# Editing a nanobody against a DUF4404 protein

The surface covered by this nanobody is mostly helical: two stretches of helix and the adjoining loops of a DUF4404 domain-containing protein from Rhodobacterales. All structures here were computed, and every effect on binding is a prediction drawn from them, not a measurement.

Target: MTDQQKRISELTARINAAEPGTRHGLQPELERLIHELEAASAPVPPELRDLNETLLGEAIEAQFDNMPV

Starting nanobody: QVQLQESGGGLVQPGGSLRLSCAASGRSFSTFVEGWFRQAPGKGREFVASIRTRDGSTDYTDSVKGRFTISRDNAKNTMYLQMNNLKPEDTATYYCARGGPVVIDFTEENFQHWGQGTQVTVSS

Predicted starting complex, target first:
């Protein structure tokens, strides 16, 4: 298993174990990992991109929940 | 938190059939990978079958292909394992498990939520 595969496994396990209301805090780490894979010309699993979009959406919703209406 | 509960285990003769159920409650991701593992006495947990809710794709360990079918009713948040043509070597405690949307390989460390287990005994 490559170091990159190990990092993917560890980060996704942390995201899955996190509470749904706070797991979006791991989105910056996931985006950085995706960028590192792209810079290395490594394939990025489509599921990883989908997860990043999910966390970004949750982060955006968290900002709206904190804004007065 | 996701909570998982298996049911449907029992004693059956070789060649028989059982259907296991795994009812889930609580929140996780909207897409995820769920699966079945089994543990025979004195052995580690081994992967049996998985289903990805994103596209419905399935994976099976070689020893159960053609005999076991995994399925899921997403509206009921319940996963099933149909086990046909059961053999004595299928005797084990069967566990359902849920991972996240991304599962690199089907090892127990990639699944973070587990049921309590249900016993399946195949005996002549």
């Amino acid at each position: 298993m490559t170091d990159q595969q190990k990092r993917i496994s560890e980060l996704t396990a942390r995201i899955n174990a996190a509470e749904p209301g706070t797991r979006h805090g791991l989105q910056p780490e996931l985006e950085r990992l995706i960028h590192e894979l792209e810079a290395a010309s490594a394939p990025v699993p489509p599921e990883l991109r989908d997860l990043n979009e999910t966390l970004l959406g949750e982060a955006i919703e968290a900002q709206f929940d904190n804004m007065p209406v | 938190q996701v909570q998982l509960q298996e049911s449907g285990g029992g004693l059956v003769q070789p060649g028989g059939s059982l259907r296991l159920s795994c009812a889930a409650s609580g929140r996780s991701f909207s897409t995820f990978v769920e699966g079945w593992f089994r543990q025979a006495p004195g052995k580690g947990r081994e992967f049996v079958a998985s289903i990805r809710t994103r596209d419905g794709s399935t994976d099976y360990t070689d020893s159960v292909k053609g005999r076991f079918t995994i399925s899921r009713d997403n509206a009921k948040n319940t996963m099933y394992l149909q086990m046909n043509n059961l053999k004595p070597e299928d005797t084990a405690t069967y566990y359902c498990a849920r991972g996240g949307p991304v599962v690199i390989d089907f090892t127990e460390e990639n699944f973070q939520h587990w049921g309590q287990g249900t016993q399946v005994t195949v005996s002549s």

Numbering runs sequentially along each chain, without an antibody scheme. Edits always refer to the binder. The starting design could not be placed reliably on the target.

## Trial 1: R27M, F29E, Q112P

R27M and F29E changed CDR1, and Q112P changed CDR3; none of the old residues had known contacts. The variant was predicted to be affinity-lowering. It too lacked a reliable pose, so no contact explained the decline.

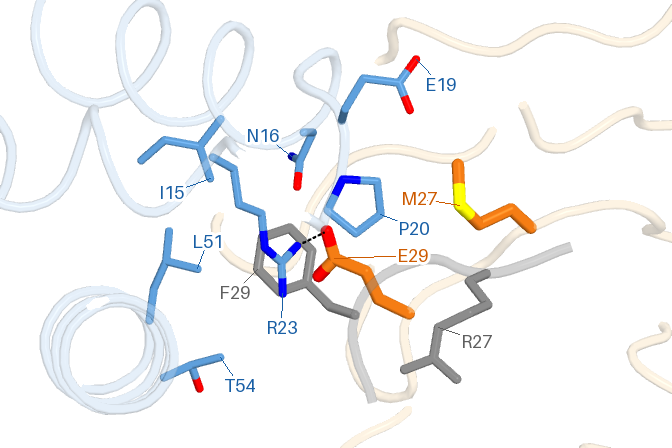
F29E and R27M with target N16, P20 and R23, showing old side chains in gray, new ones in orange and the target's residues in blue. Only one of the repeated predictions is pictured each time, with dashes for its possible hydrogen bonds; the text goes by what most predictions agree on, which may be fewer bonds.

## Trial 2: R27D, F29L, G99N

R27D reversed a charge, F29L removed a ring, and G99N added a side chain in CDR3. Given these edits, the variant was expected to fall short of the starting design. Its placement remained uncertain.

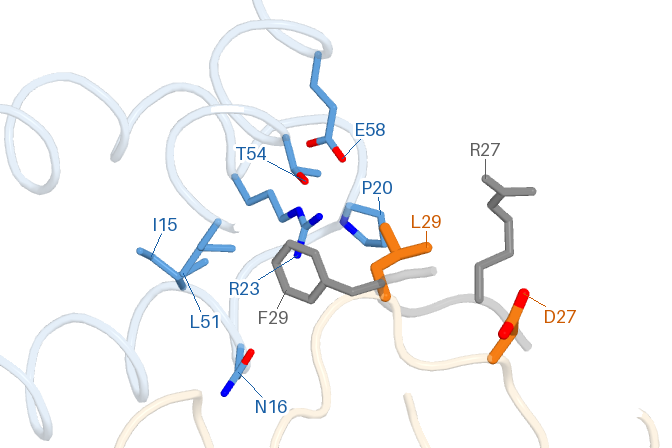
F29L and R27D with target N16, R23 and L51.

## Trial 3: R27I, S28F, D105S

R27I and S28F made CDR1 more hydrophobic, while D105S removed an acid from CDR3. Modelled with the target, the variant seemed about the same as a binder. No convincing interface emerged, and the edits were dropped.

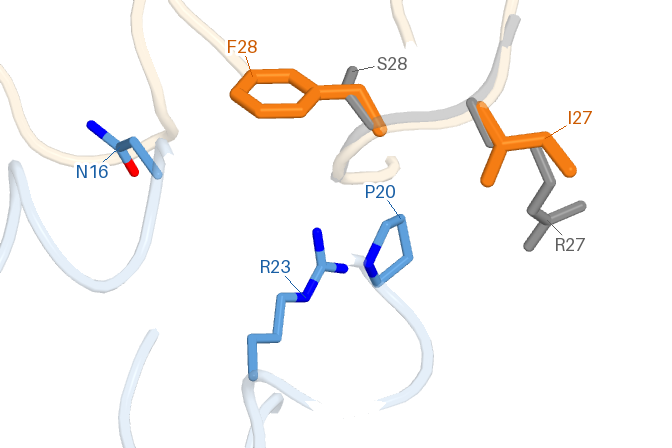
S28F and R27I with target N16, P20 and R23.

## Trial 4: G100L, I104T, N110T

G100L added bulk to CDR3, I104T made a hydrophobic position smaller and polar, and N110T swapped polar residues. The predicted effect on binding was detrimental. Without a trustworthy pose, the cause stayed unclear.

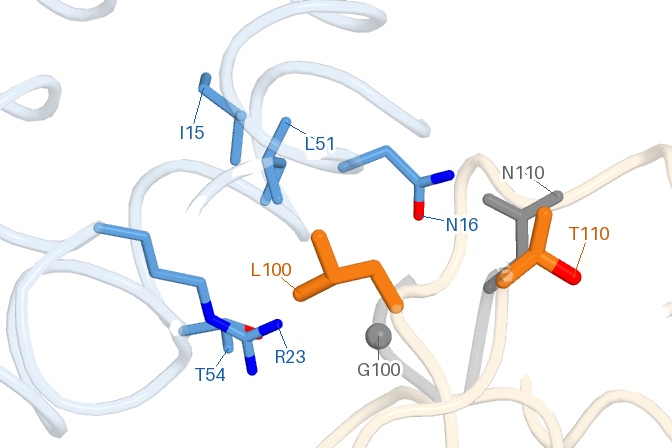
G100L and N110T with target N16, R23 and L51, the old binder laid onto the new pose.

## Trial 5: F29D, G99H, P101Y

F29D put an acid in CDR1, while G99H and P101Y added aromatic rings to CDR3. Together they were expected to lower affinity. Again there were no dependable contacts to interpret.

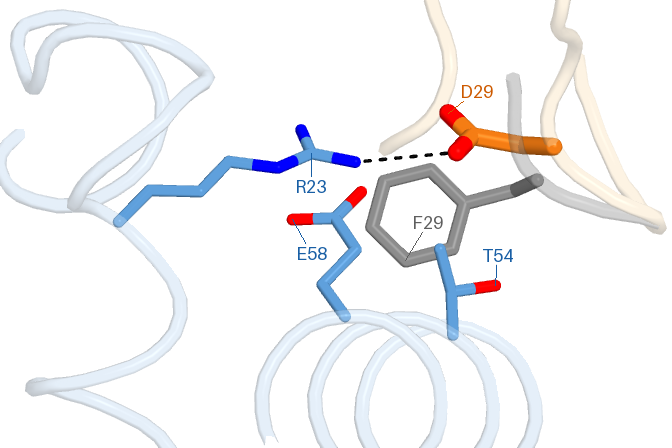
F29D with target R23, T54 and E58, the old binder laid onto the new pose.

## Trial 6: F29T, H113F

F29T took a phenyl ring from CDR1, and H113F put one in CDR3. The pair was computed to be affinity-lowering, with the pose still unresolved. Every variant replacing F29 had fared worse, though each carried other edits too.

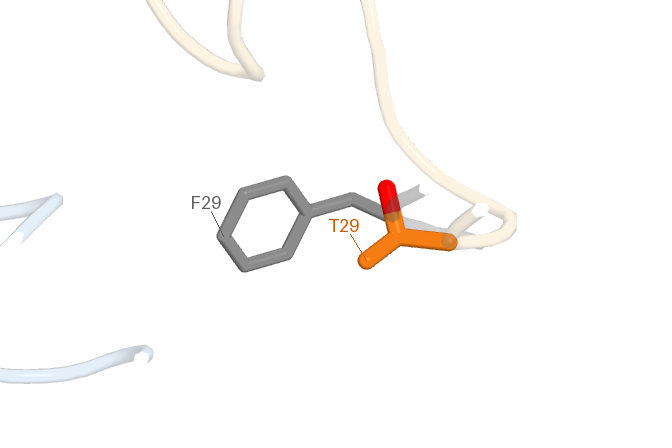
F29T, the old binder laid onto the new pose, with no target residue close enough to draw.

## Trial 7: G99L, P101E, H113Q

G99L, P101E and H113Q changed CDR3 residues that had no established partners. The variant was expected to bind less well than the starting design. It found no settled position to suggest why.

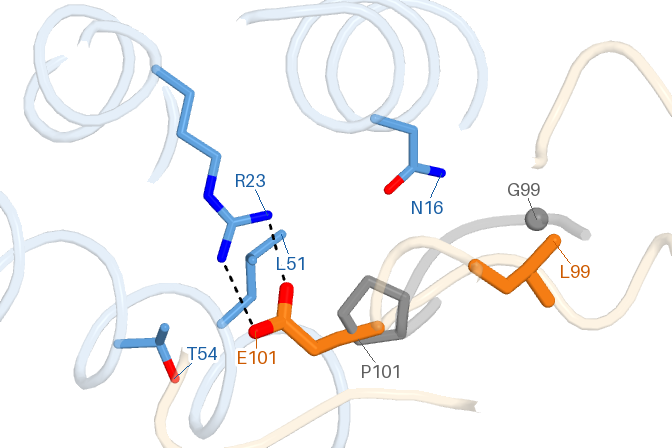
P101E and G99L with target N16, R23 and L51.

## Trial 8: T31L, I104Y

T31L in CDR1 and I104Y in CDR3 enlarged two side chains, neither with known contacts. In the model, this variant looked a far stronger binder, and it became the best design so far.

A well-defined pose appeared. Binder L31 packed against target D50 and made a backbone hydrogen bond to target N16, while binder Y104 lay against target M1, Q5 and I8. Tyrosine's broad ring and polar tip plausibly suited that partly hydrophobic, partly polar patch. The two edits may have anchored opposite sides of the site, but their contributions could not be separated.

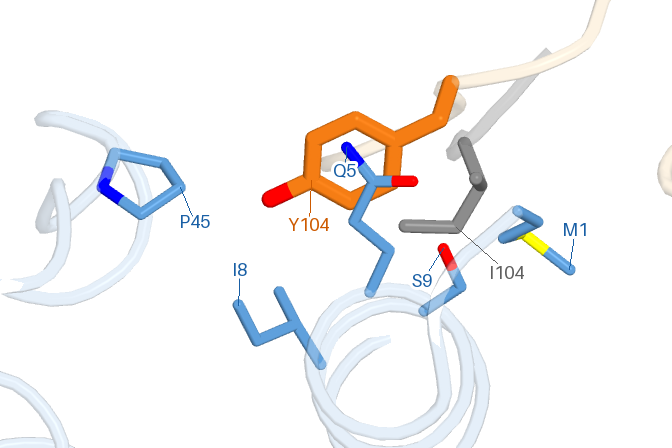
I104Y with target M1, Q5 and I8, the old binder laid onto the new pose.

## Trial 9: G100S, Y104L

G100S changed a glycine that grazed target A13 and N16, and Y104L replaced the ring on target M1, Q5 and I8. The predicted effect was strongly detrimental, and the pose became unreliable. Leucine may have covered too little of the patch, or serine may have constrained the loop.

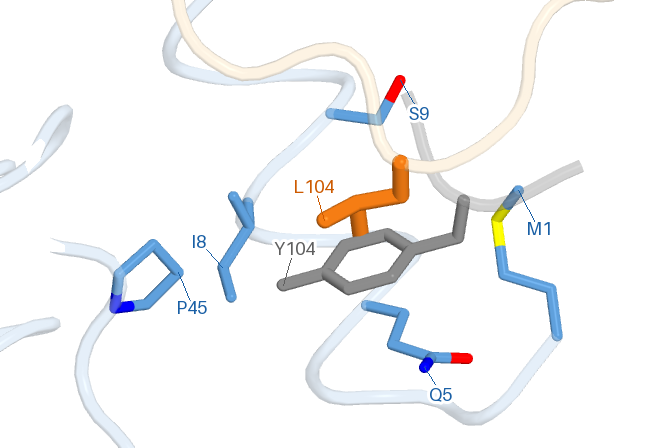
Y104L with target M1, Q5 and I8.

## Trial 10: L31N, R54V, Q112I

L31N replaced the leucine on target D50, R54V removed a CDR2 arginine that packed on target P46 and salt-bridged to target E47, and Q112I changed a residue brushing target A13. These edits were expected to lower affinity sharply. No clear pose survived, perhaps because packing and charge pairing were given up together.

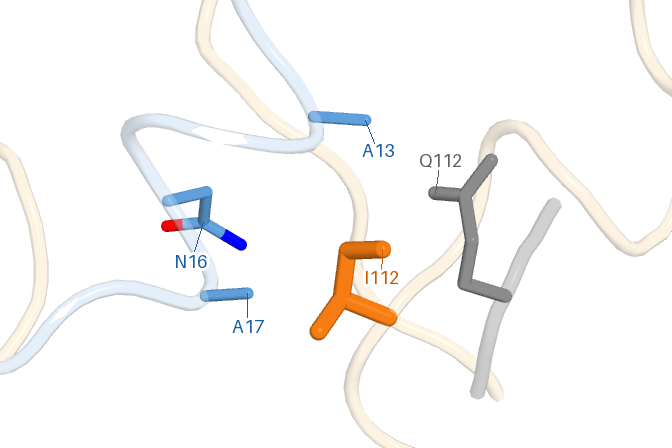
Q112I with target A13, N16 and A17.

## Trial 11: R27P, Y104T

R27P altered a residue only skimming target P20, while Y104T removed the ring from target M1, Q5 and I8. The variant was predicted to be strongly affinity-lowering and could no longer be placed. Threonine was probably too short for the patch, although proline could also have distorted CDR1.

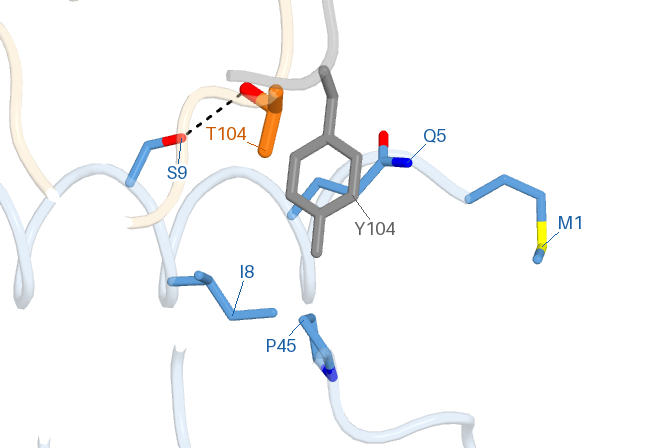
Y104T with target M1, Q5 and I8.

## Trial 12: L31T, Y104P, N110S

L31T and Y104P replaced the residues on target D50 and the M1 patch, and N110S shortened one that grazed target M1. The variant was expected to fall far short of the best design so far. The pose dissolved, as might follow from losing both proposed anchors.

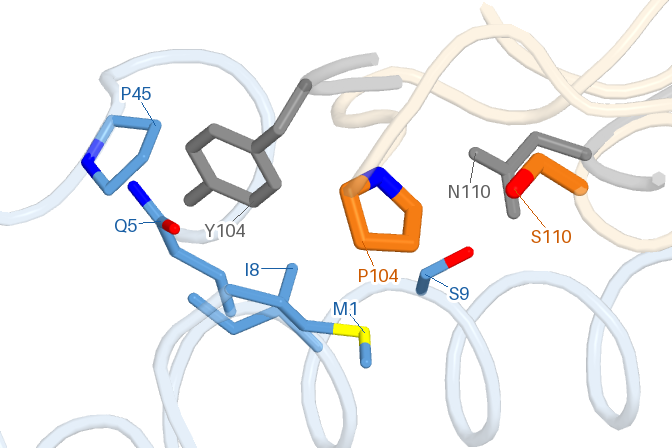
Y104P and N110S with target M1, Q5, I8 and S9.

## Trial 13: F32A, E34M, D105E

In CDR1, F32A trimmed a ring that brushed target N16, and E34M changed a residue with no lasting target contact. D105E lengthened an acid that just reached target M1. The modelled variant appeared to be a stronger binder, and all three edits were kept.

Binder E105 now packed on target M1, while binder A32 and M34 made no persistent contact. Binder L31 gained target L51, and binder R54 formed a salt bridge with target D50. Against that, binder F29 left target R23, L51 and T54, and binder R27 came near the like-charged target R23. The benefit may have come partly from the loops resettling.

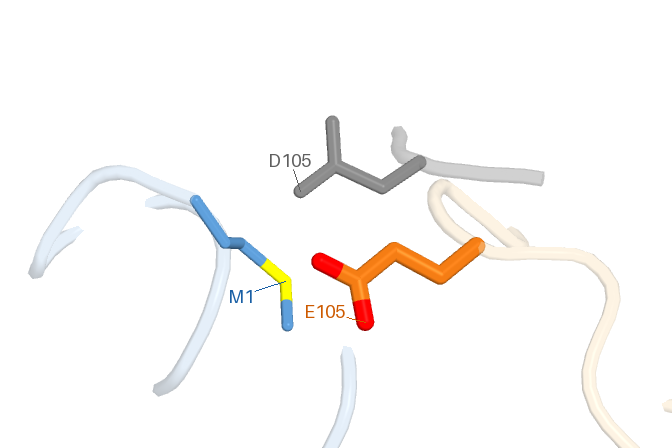
D105E with target M1.

## Trial 14: R27S, P101V, V103I

R27S removed an arginine that hydrogen-bonded to the backbone of target N16 but sat near target R23. P101V changed a residue packed on target T12 and E47, and V103I one without a stable contact. The computed effect was favorable, making this the best design so far.

Binder V101 kept the proline's partners and added target L51. Binder V102 gained a backbone hydrogen bond to target T12 and packing on target P45, although binder E105 loosened from target M1. Binder S27 and I103 had no sustained contacts. Relief of charge repulsion and a better-seated CDR3 were both plausible reasons.

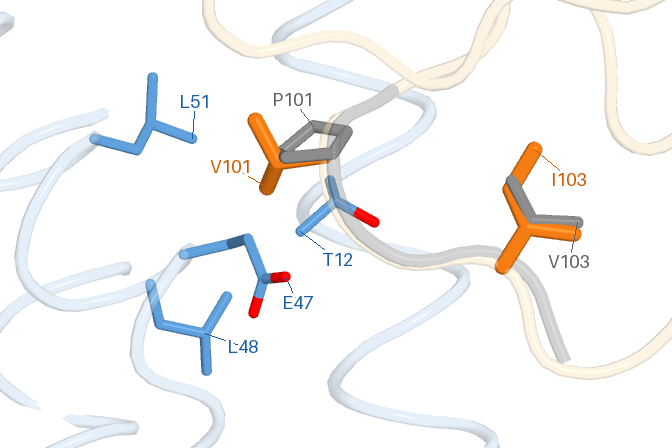
P101V and V103I with target T12, E47, L48 and L51.

## Trial 15: S27N, L31W, Y104H

S27N changed a residue clear of the target, L31W enlarged the one on target D50 and T54, and Y104H put a smaller ring at target M1, Q5 and I8. The combination was expected to reduce affinity greatly, and its placement was uncertain. Tryptophan may have been too bulky, or histidine too small and polar.

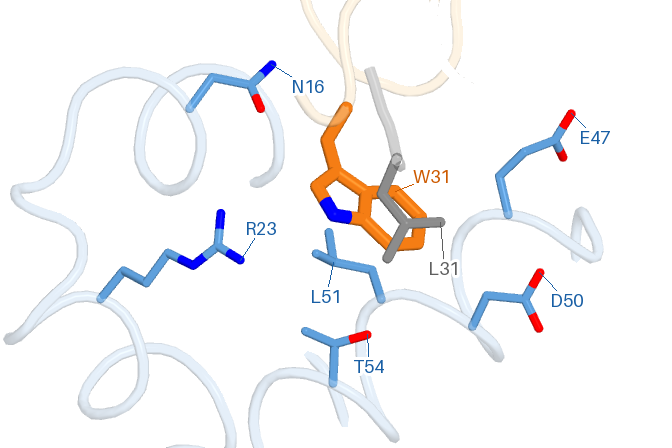
L31W with target D50, L51 and T54.

## Trial 16: R98T, N110Q, H113I

R98T and H113I replaced two CDR3 residues hydrogen-bonded to target N16, and N110Q extended one that grazed target S9. The variant was computed to be strongly affinity-lowering.

Binder T98 only brushed target N16, and binder I113 lost contact. Binder L31 left target D50 and T54, and binder V102 lost its bond to target T12. There were gains: binder Q110 hydrogen-bonded to target S9, binder Q110 and E105 packed on target M1, and the binder's G99 backbone bonded to target N16. These apparently could not compensate.

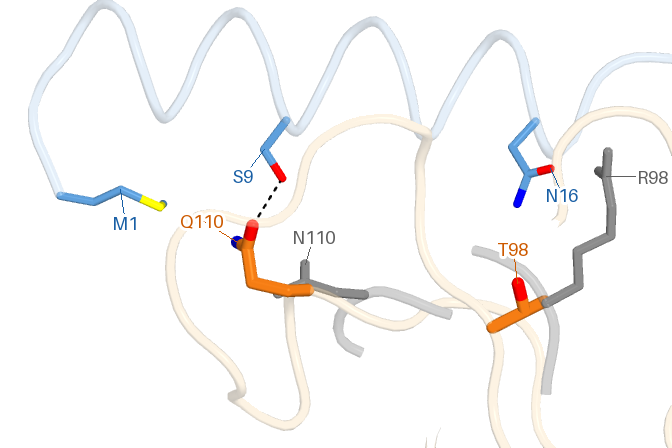
N110Q and R98T with target M1, S9 and N16.

## Trial 17: L31R, Y104I

L31R put a charge where leucine packed on target D50 and T54, and Y104I restored the original residue at the M1 patch. The variant was expected to trail the best design so far by a wide margin, and it had no credible pose. Any attraction between arginine and target D50 apparently failed to offset the lost packing.

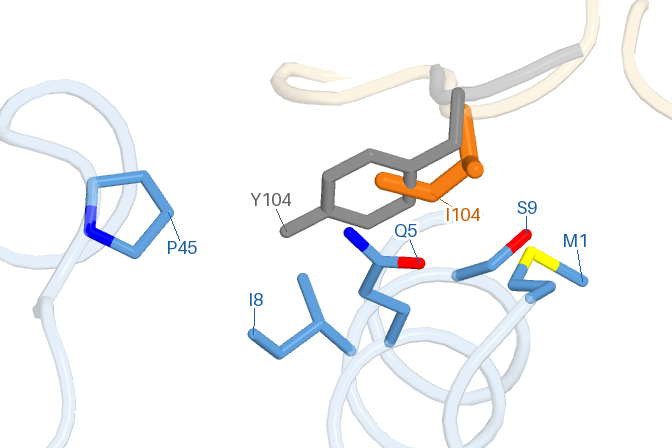
Y104I with target M1, Q5 and I8.

## Trial 18: R54K, R98V, G100S

R54K changed the arginine salt-bridged to target D50, R98V the one hydrogen-bonded to target N16, and G100S a glycine skimming target T12 and N16. The modelled variant seemed a far weaker binder, with no firm pose. Lysine kept the charge, but the accompanying edits left open whether it could stand in for arginine.

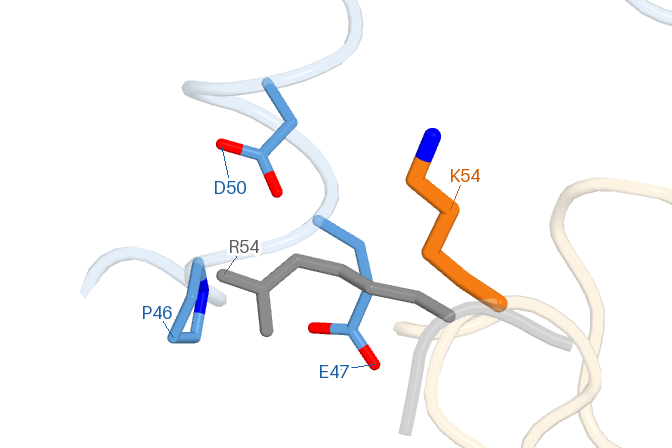
R54K with target P46, E47 and D50.

## Trial 19: R54S, R98L, E105G

R54S and R98L replaced the arginines engaging target D50 and N16, and E105G removed a side chain in light contact with target M1. The predicted effect was severely detrimental.

None of the new residues held a contact, and the pose shifted. Binder L31 left target D50 and T54, and binder V101 left target L51. Binder V2, S27 and V102 made new contacts with target A17, N16 and T12, respectively. The arginines had probably helped fix the binder's orientation.

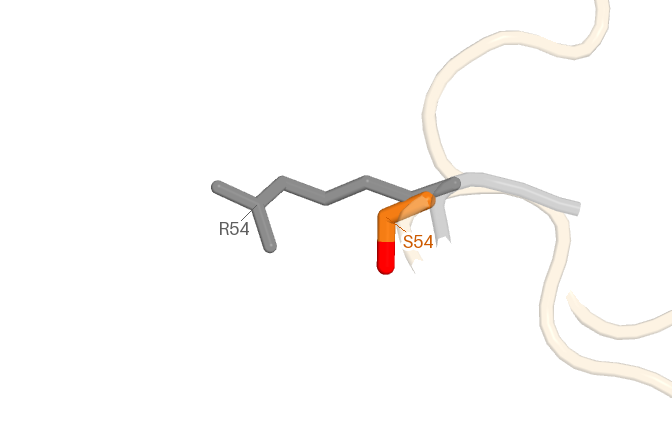
R54S, the old binder laid onto the new pose, with no target residue close enough to draw.

## What the target wants from a binder

The best design overall came from trial 14 and carried R27S, T31L, F32A, E34M, P101V, V103I, I104Y and D105E. It had a confidently modelled interface and was predicted to bind far better than the start.

Final nanobody: QVQLQESGGGLVQPGGSLRLSCAASGSSFSLAVMGWFRQAPGKGREFVASIRTRDGSTDYTDSVKGRFTISRDNAKNTMYLQMNNLKPEDTATYYCARGGVVIYEFTEENFQHWGQGTQVTVSS

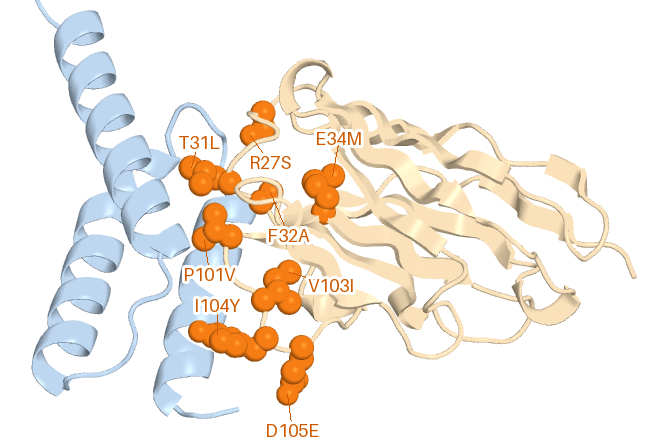
The final complex, with the target pale blue, the binder pale orange and side chains differing from the start as orange spheres.

The predictions favor tyrosine at binder position 104, covering target M1, Q5 and I8, and leucine at 31, against target D50 and T54. They also favor compact hydrophobic residues in CDR3: binder V101 on target T12, E47 and L51, and binder V102 on target I8 and P45.

Target N16 appears to want hydrogen-bonding partners, supplied by binder R98, Q112 and H113. The acidic target residues E47 and D50 suit positive charge, supplied by binder R52 and R54, respectively, although binder D55 remained unfavorably close to target E47.

The predictions argue against replacing binder L31, R54, R98 or Y104, and more tentatively against serine at 100 or a positive charge near target R23. Since every trial combined edits, these preferences are inferences, with no single residue's effect isolated.